Researcher: The target is a DUF2267 domain-containing protein from Actinomycetes: MKYNEFIEAVAGRVGGSQDEAAVLAVAVLATLAERLTADEAHDLSSELPKALQGPLRGRRSRPAEAFGVDEFVRRVAERAGVGPDRARVGTRAVFATLHEAVSGGEFRDVVAQLPPEFADLIETVPRHTRAPG

The starting nanobody, numbered sequentially rather than by an antibody scheme, is: QVQLVESGGGLAQAGGSLRLSCAASGRTSDLQTMAWFRQPPGKEREFVAAGYKNVPFTYYADSVKGRFTISRDNAKNTVYLQMNSLKPEDTAVYYCAAGEEYYANPASRYQYWGQGTQVTVSS

Predicted starting complex, target first:
């Protein structure tokens, strides 16, 4: 999936502009980089468009932090400058877009590192119609 | 540490243009976001524009959208602010800021700051 296609899919799922979708995508990926092991964040990034790899590769190899879904959403909200409800919608949209964009094996590896409370965030969100390409 | 140096400020007439530059030096490889803030006379510092490293996305305050353009030269670790259609309300000290994380707006999330450059727009 190319960068523009990724951002369009997020925008369609959140019901927002491409600018907001880009901010939310970066916020979710940067927060994932903190929650996943460095190896898993790197593996995930290798299946994404180059423009979206930076947030996942982070500054340095850091131990994965062990925070739950509420803290995840709070960090997304702070990064994106949105309220918690919008951050939750954006987080769902980005996870659904990741599921579409990356291999099934890679998506399962990501989900395997997340506690069960993330189940509601990783539920499938309906895809919006994209331009044929 | 990172050092930021602004340049390009000065006096302009309403409707005119100025271009600001901010050069980053030091340990710049960890910088993810560079931004412009401004402090109008007697007011709090406010966000103007930001860009992320290697993401083709720029973010603007509503008050400058369509008039100002942020651009970034990652090879030179330099961010620019092209200011067109200047208004007296744009009069402020303009600050360059840089952060190691992907935050859009809050000034408290930027770790490094320049000394500021004065922009004055006369009516």

Where is the site?

Modeller: It is mostly helical, comprising target residues Y3, Q18, D19, E20, A22, V23, V26, A30, A51, G54, P55, E78, R79 and A80, plus G81 in a loop. The structures and binding effects I describe are computed, and none is measured. Each candidate is compared with the reference, the best design so far.

Researcher: What does R109->E do in the binder's CDR3?

Modeller: The starting design has no reliable pose, so R109 has no known partners. Predicted affinity falls with this charge reversal, and the pose remains too uncertain to say why.

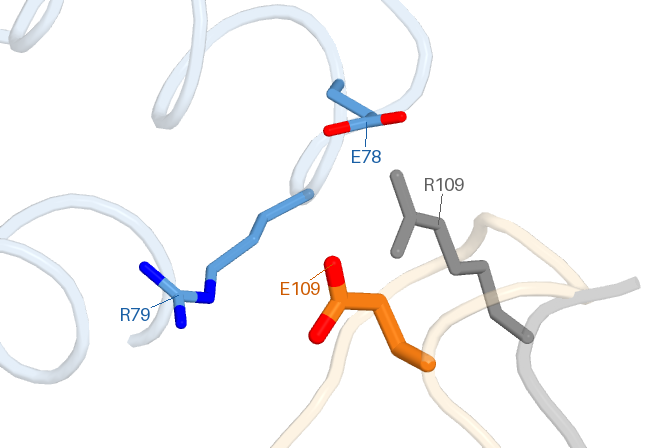
R109->E near target E78 and R79, with the old side chain gray, the new one orange and target residues blue. In every panel, a dashed line is a polar contact in that particular model; the description keeps to bonds found in a majority of the models.

Researcher: And Y103->H in the same loop?

Modeller: Y103's contacts are also unknown. The candidate underperforms in silico, with no clear pose to explain it.

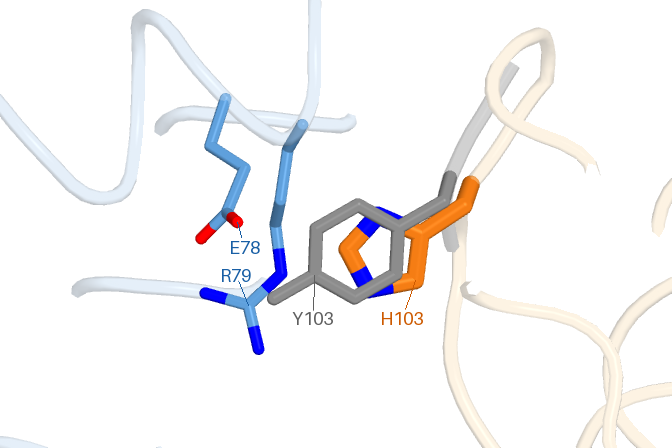
Y103->H near target E78 and R79.

Researcher: What about its neighbor, Y102->L?

Modeller: This tyrosine cannot be placed either. Leucine is predicted to impair binding. The pose stays unsettled, but hydrophobicity alone may be insufficient here.

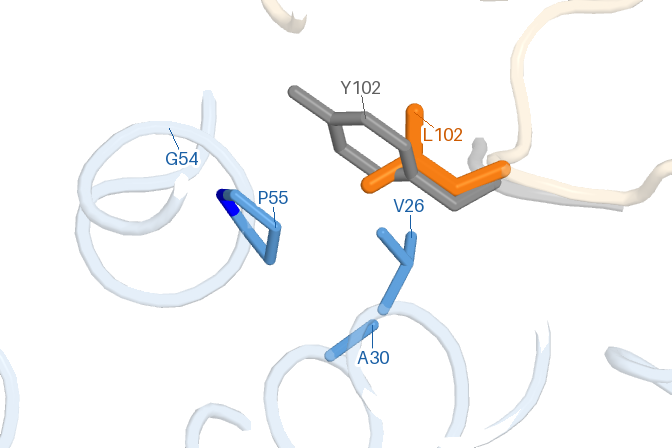
Y102->L with target V26, A30, G54 and P55.

Researcher: And the polar Y102->Q?

Modeller: From the same unplaced tyrosine, predicted affinity falls. There is still no dependable pose, though both replacements remove an aromatic ring, which may matter.

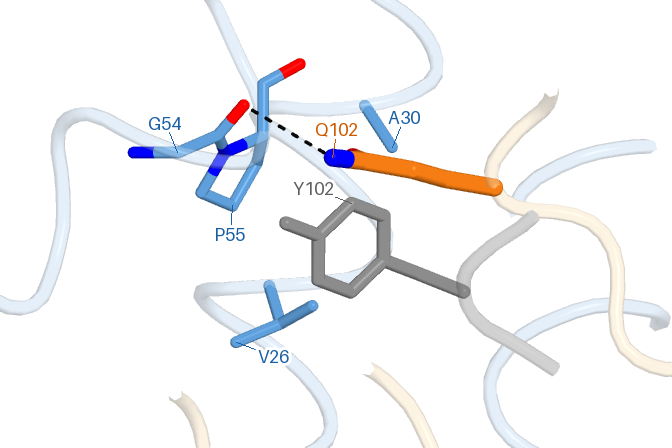
Y102->Q with target V26, A30, G54 and P55.

Researcher: How does D30->T fare in CDR1?

Modeller: The binder's D30 has no established contacts. Removing its charge leaves predicted affinity about level and the pose unresolved.

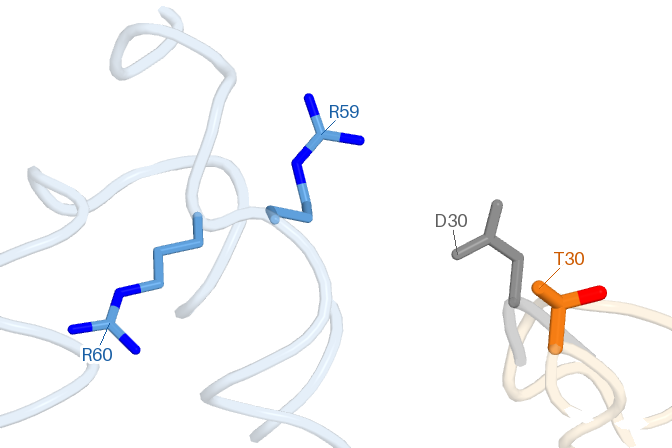
D30->T with target R59 and R60.

Researcher: What about A104->V in CDR3?

Modeller: A104 has no assignable partner. The candidate outperforms in silico and becomes the reference. A credible pose emerges, with V104 against target V23 and A80 and its backbone hydrogen-bonded to that of target R79. The branched side chain probably fills a hydrophobic space better, steadying the backbone pairing.

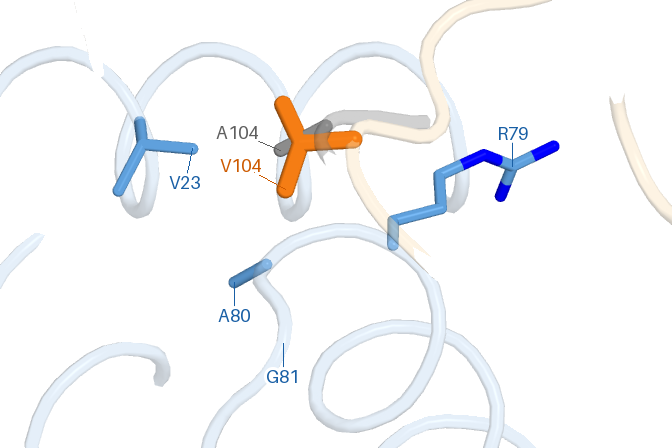
A104->V with target V23, R79, A80 and G81.

Researcher: What happens with F57->N in CDR2?

Modeller: F57 rests on target A22 and V23. Predicted affinity rises sharply, so this mutation is carried forward too. N57 hydrogen-bonds to target Y3 and D19 and lies against D19 and A22, while binder Y52 and Y59 now reach V23. The small amide likely satisfies polar partners while leaving the hydrophobic valine to the tyrosines.

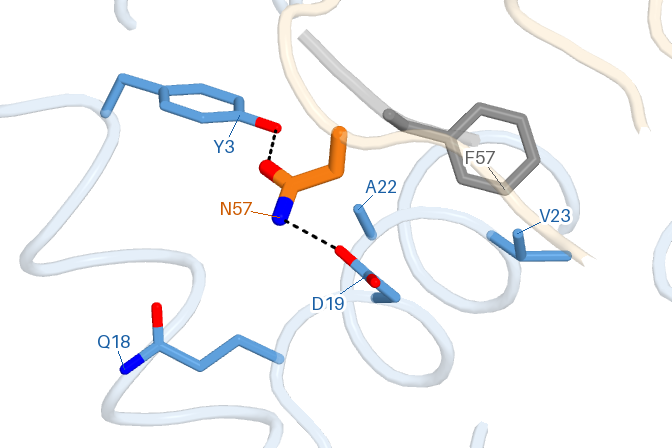
F57->N with target Y3, Q18, D19, A22 and V23.

Researcher: And Y103->F?

Modeller: In the reference, Y103 lies against target E78 and R79. The candidate performs about equally in silico and is not kept. Phenylalanine holds both contacts, suggesting that the hydroxyl adds little.

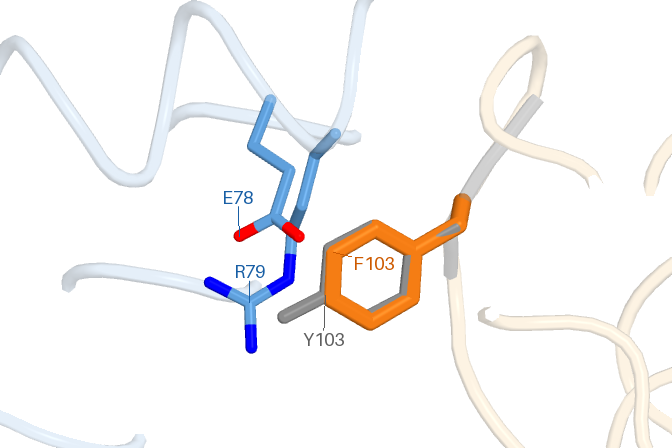
Y103->F beside target E78 and R79.

Researcher: What does Y103->E do?

Modeller: It replaces that same ring on target E78 and R79, and is predicted to impair binding severely. Glutamate touches only R79, and binder Y102 loses target A30. Losing the ring and bringing a negative charge near E78 probably both cost something.

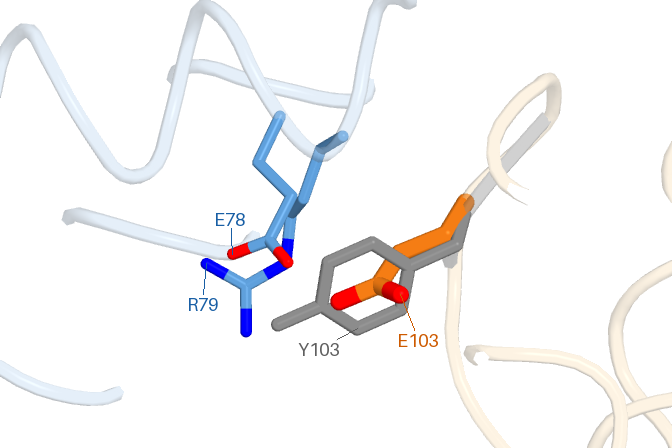
Y103->E beside target E78 and R79.

Researcher: How about R109->K?

Modeller: R109 forms a salt bridge with target E78. Predicted affinity hardly moves, and arginine stays. Lysine keeps the bridge and also leans on E78. Positive charge seems to be what counts, which would explain the earlier loss with glutamate.

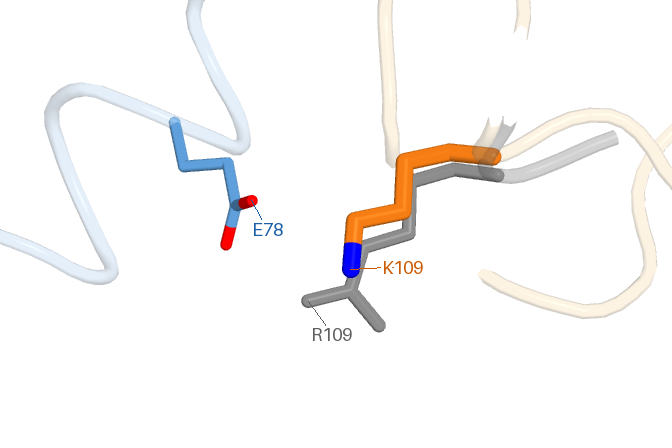
R109->K beside target E78.

Researcher: And Y103->A?

Modeller: This removes the ring covering target E78 and R79. The candidate underperforms in silico, though less than with glutamate. Alanine contacts only R79, binder Y102 loses target A30, and binder R109 comes near the like-charged R79. The ring may help position its neighbors.

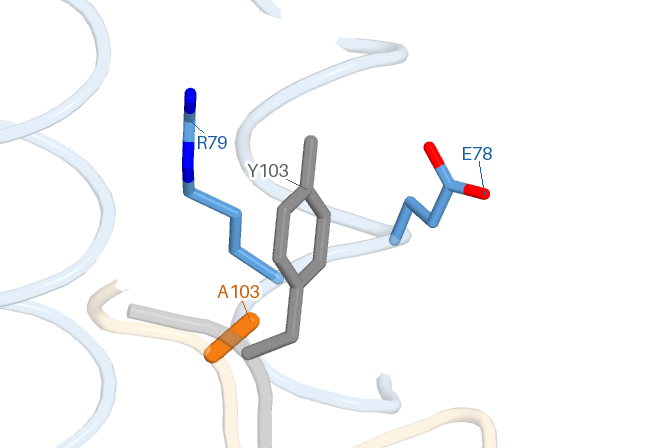
Y103->A beside target E78 and R79.

Researcher: What about N54->W in CDR2?

Modeller: The binder's N54 only grazes target A51. Tryptophan is predicted to impair binding. Despite its bulk it also just brushes A51, so the contacts do not explain the loss.

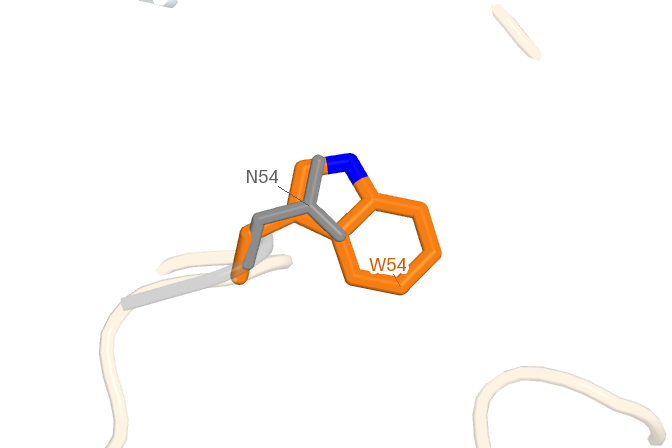
N54->W, with no target residue close enough to be drawn.

Researcher: How does P106->A in CDR3 compare?

Modeller: P106 makes only glancing contact with target E78. Predicted affinity rises, and this candidate becomes the reference. Alanine's contact is equally marginal, so the interface offers no explanation. Releasing proline's backbone constraint might let the loop settle better.

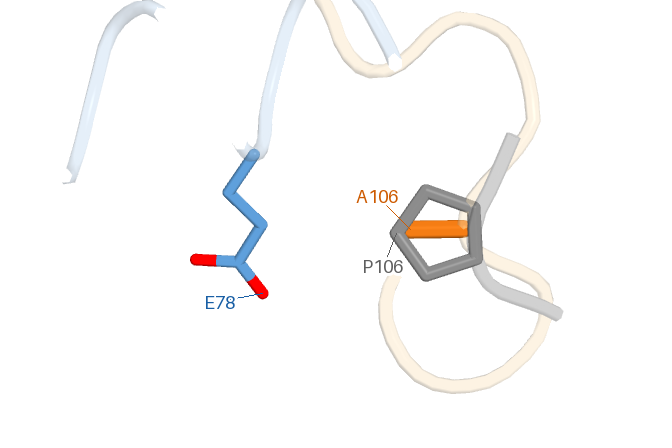
P106->A near target E78.

Researcher: What happens with Y103->D?

Modeller: The tyrosine still sits on target E78 and R79. With aspartate, predicted affinity falls steeply. Only the R79 contact remains at this position, and binder R109 loses its salt bridge to E78, although binder V55 gains target V26. As with glutamate, an acid near E78 seems to compound the loss of the ring.

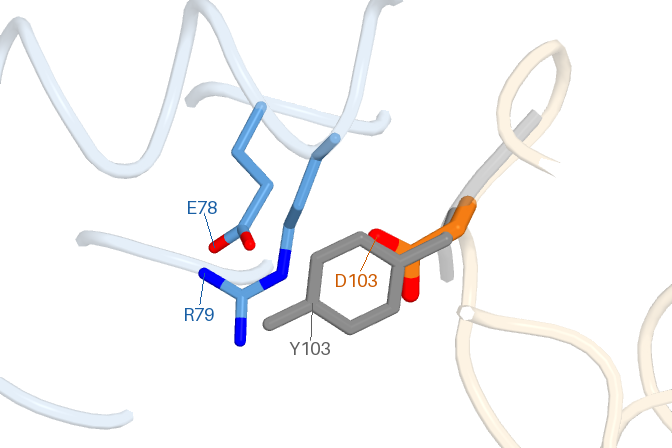
Y103->D beside target E78 and R79.

Researcher: And the reversion N57->F?

Modeller: N57 hydrogen-bonds to target Y3 and D19 and touches A22. The candidate underperforms in silico by a wide margin. Phenylalanine returns to A22 and V23 without those bonds. Binder Y52 and Y59 lose target V23, and binder V104 loses target A80, while binder V55 gains target V26. The ring apparently crowds out a better arrangement.

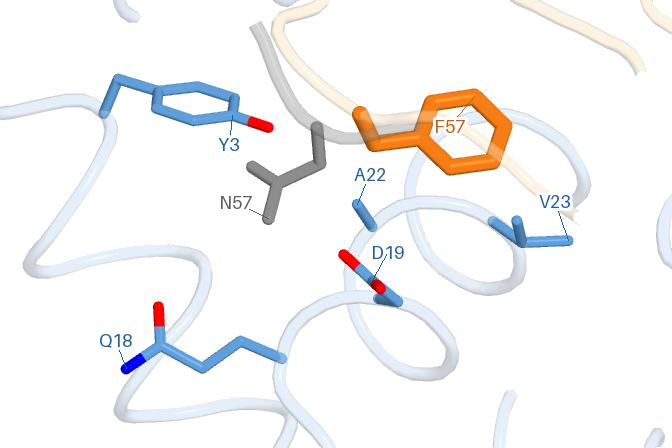
N57->F with target Y3, Q18, D19, A22 and V23.

Researcher: What does P56->D do in CDR2?

Modeller: P56 sits against target Y3. The mutation is predicted to impair binding. Aspartate finds no lasting partner, and binder V104 loses target A80. Proline probably supplies both a nonpolar surface for the aromatic ring and a useful loop shape.

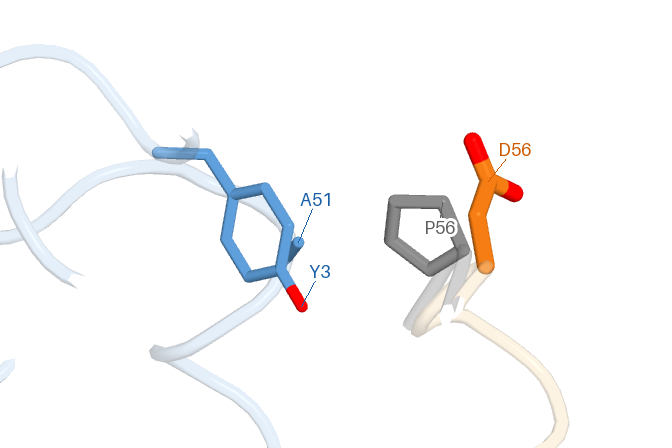
P56->D with target Y3 and A51.

Researcher: And Y102->F?

Modeller: Y102 covers target V26, A30, G54 and P55. Predicted affinity is essentially unchanged, so tyrosine stays. Phenylalanine covers the same patch. Given the losses with leucine and glutamine, this largely nonpolar surface seems to favor a flat ring, with or without a hydroxyl.

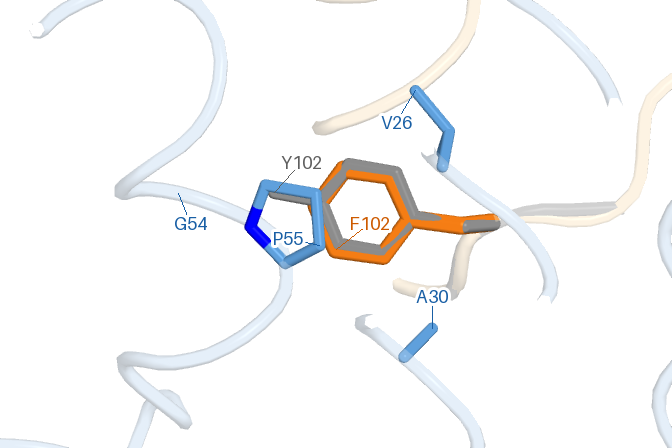
Y102->F with target V26, A30, G54 and P55.

Researcher: Which design is best overall?

Modeller: The one carrying A104->V + F57->N + P106->A. It far outperforms the start in silico, and its interface is predicted with confidence. Its sequence is: QVQLVESGGGLAQAGGSLRLSCAASGRTSDLQTMAWFRQPPGKEREFVAAGYKNVPNTYYADSVKGRFTISRDNAKNTVYLQMNSLKPEDTAVYYCAAGEEYYVNAASRYQYWGQGTQVTVSS

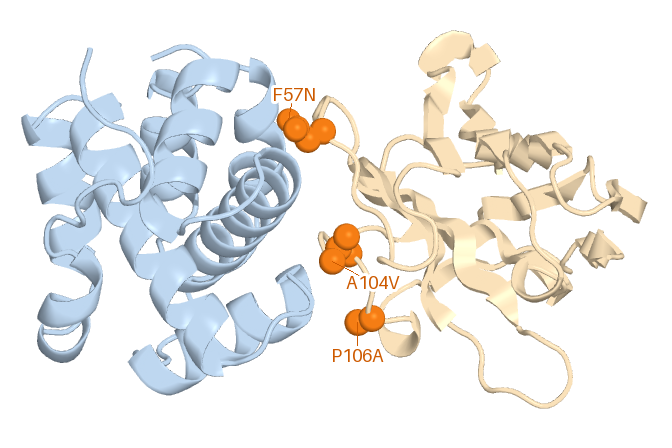
The final complex, with the target pale blue, the binder pale orange and side chains that differ from the start as orange spheres.

Researcher: What does this target want from a binder?

Modeller: In CDR3, the predictions favor tyrosine or phenylalanine at 102, over the target's V26 patch, and at 103, against target E78 and R79. They favor valine at 104 against target V23 and A80, alanine over proline at 106, and a positive charge at 109 for target E78.

In CDR2, they favor asparagine at 57, hydrogen-bonded to target Y3 and D19, and proline at 56 against Y3. Binder V55 also meets Y3, and binder Y52 and Y59 cover target V23, though these three go unvaried.

They argue against nonaromatic residues at binder position 102, histidine or alanine at 103, tryptophan at 54 and acids at 56 or 109. The largest predicted losses come from an acid at 103 or phenylalanine at 57.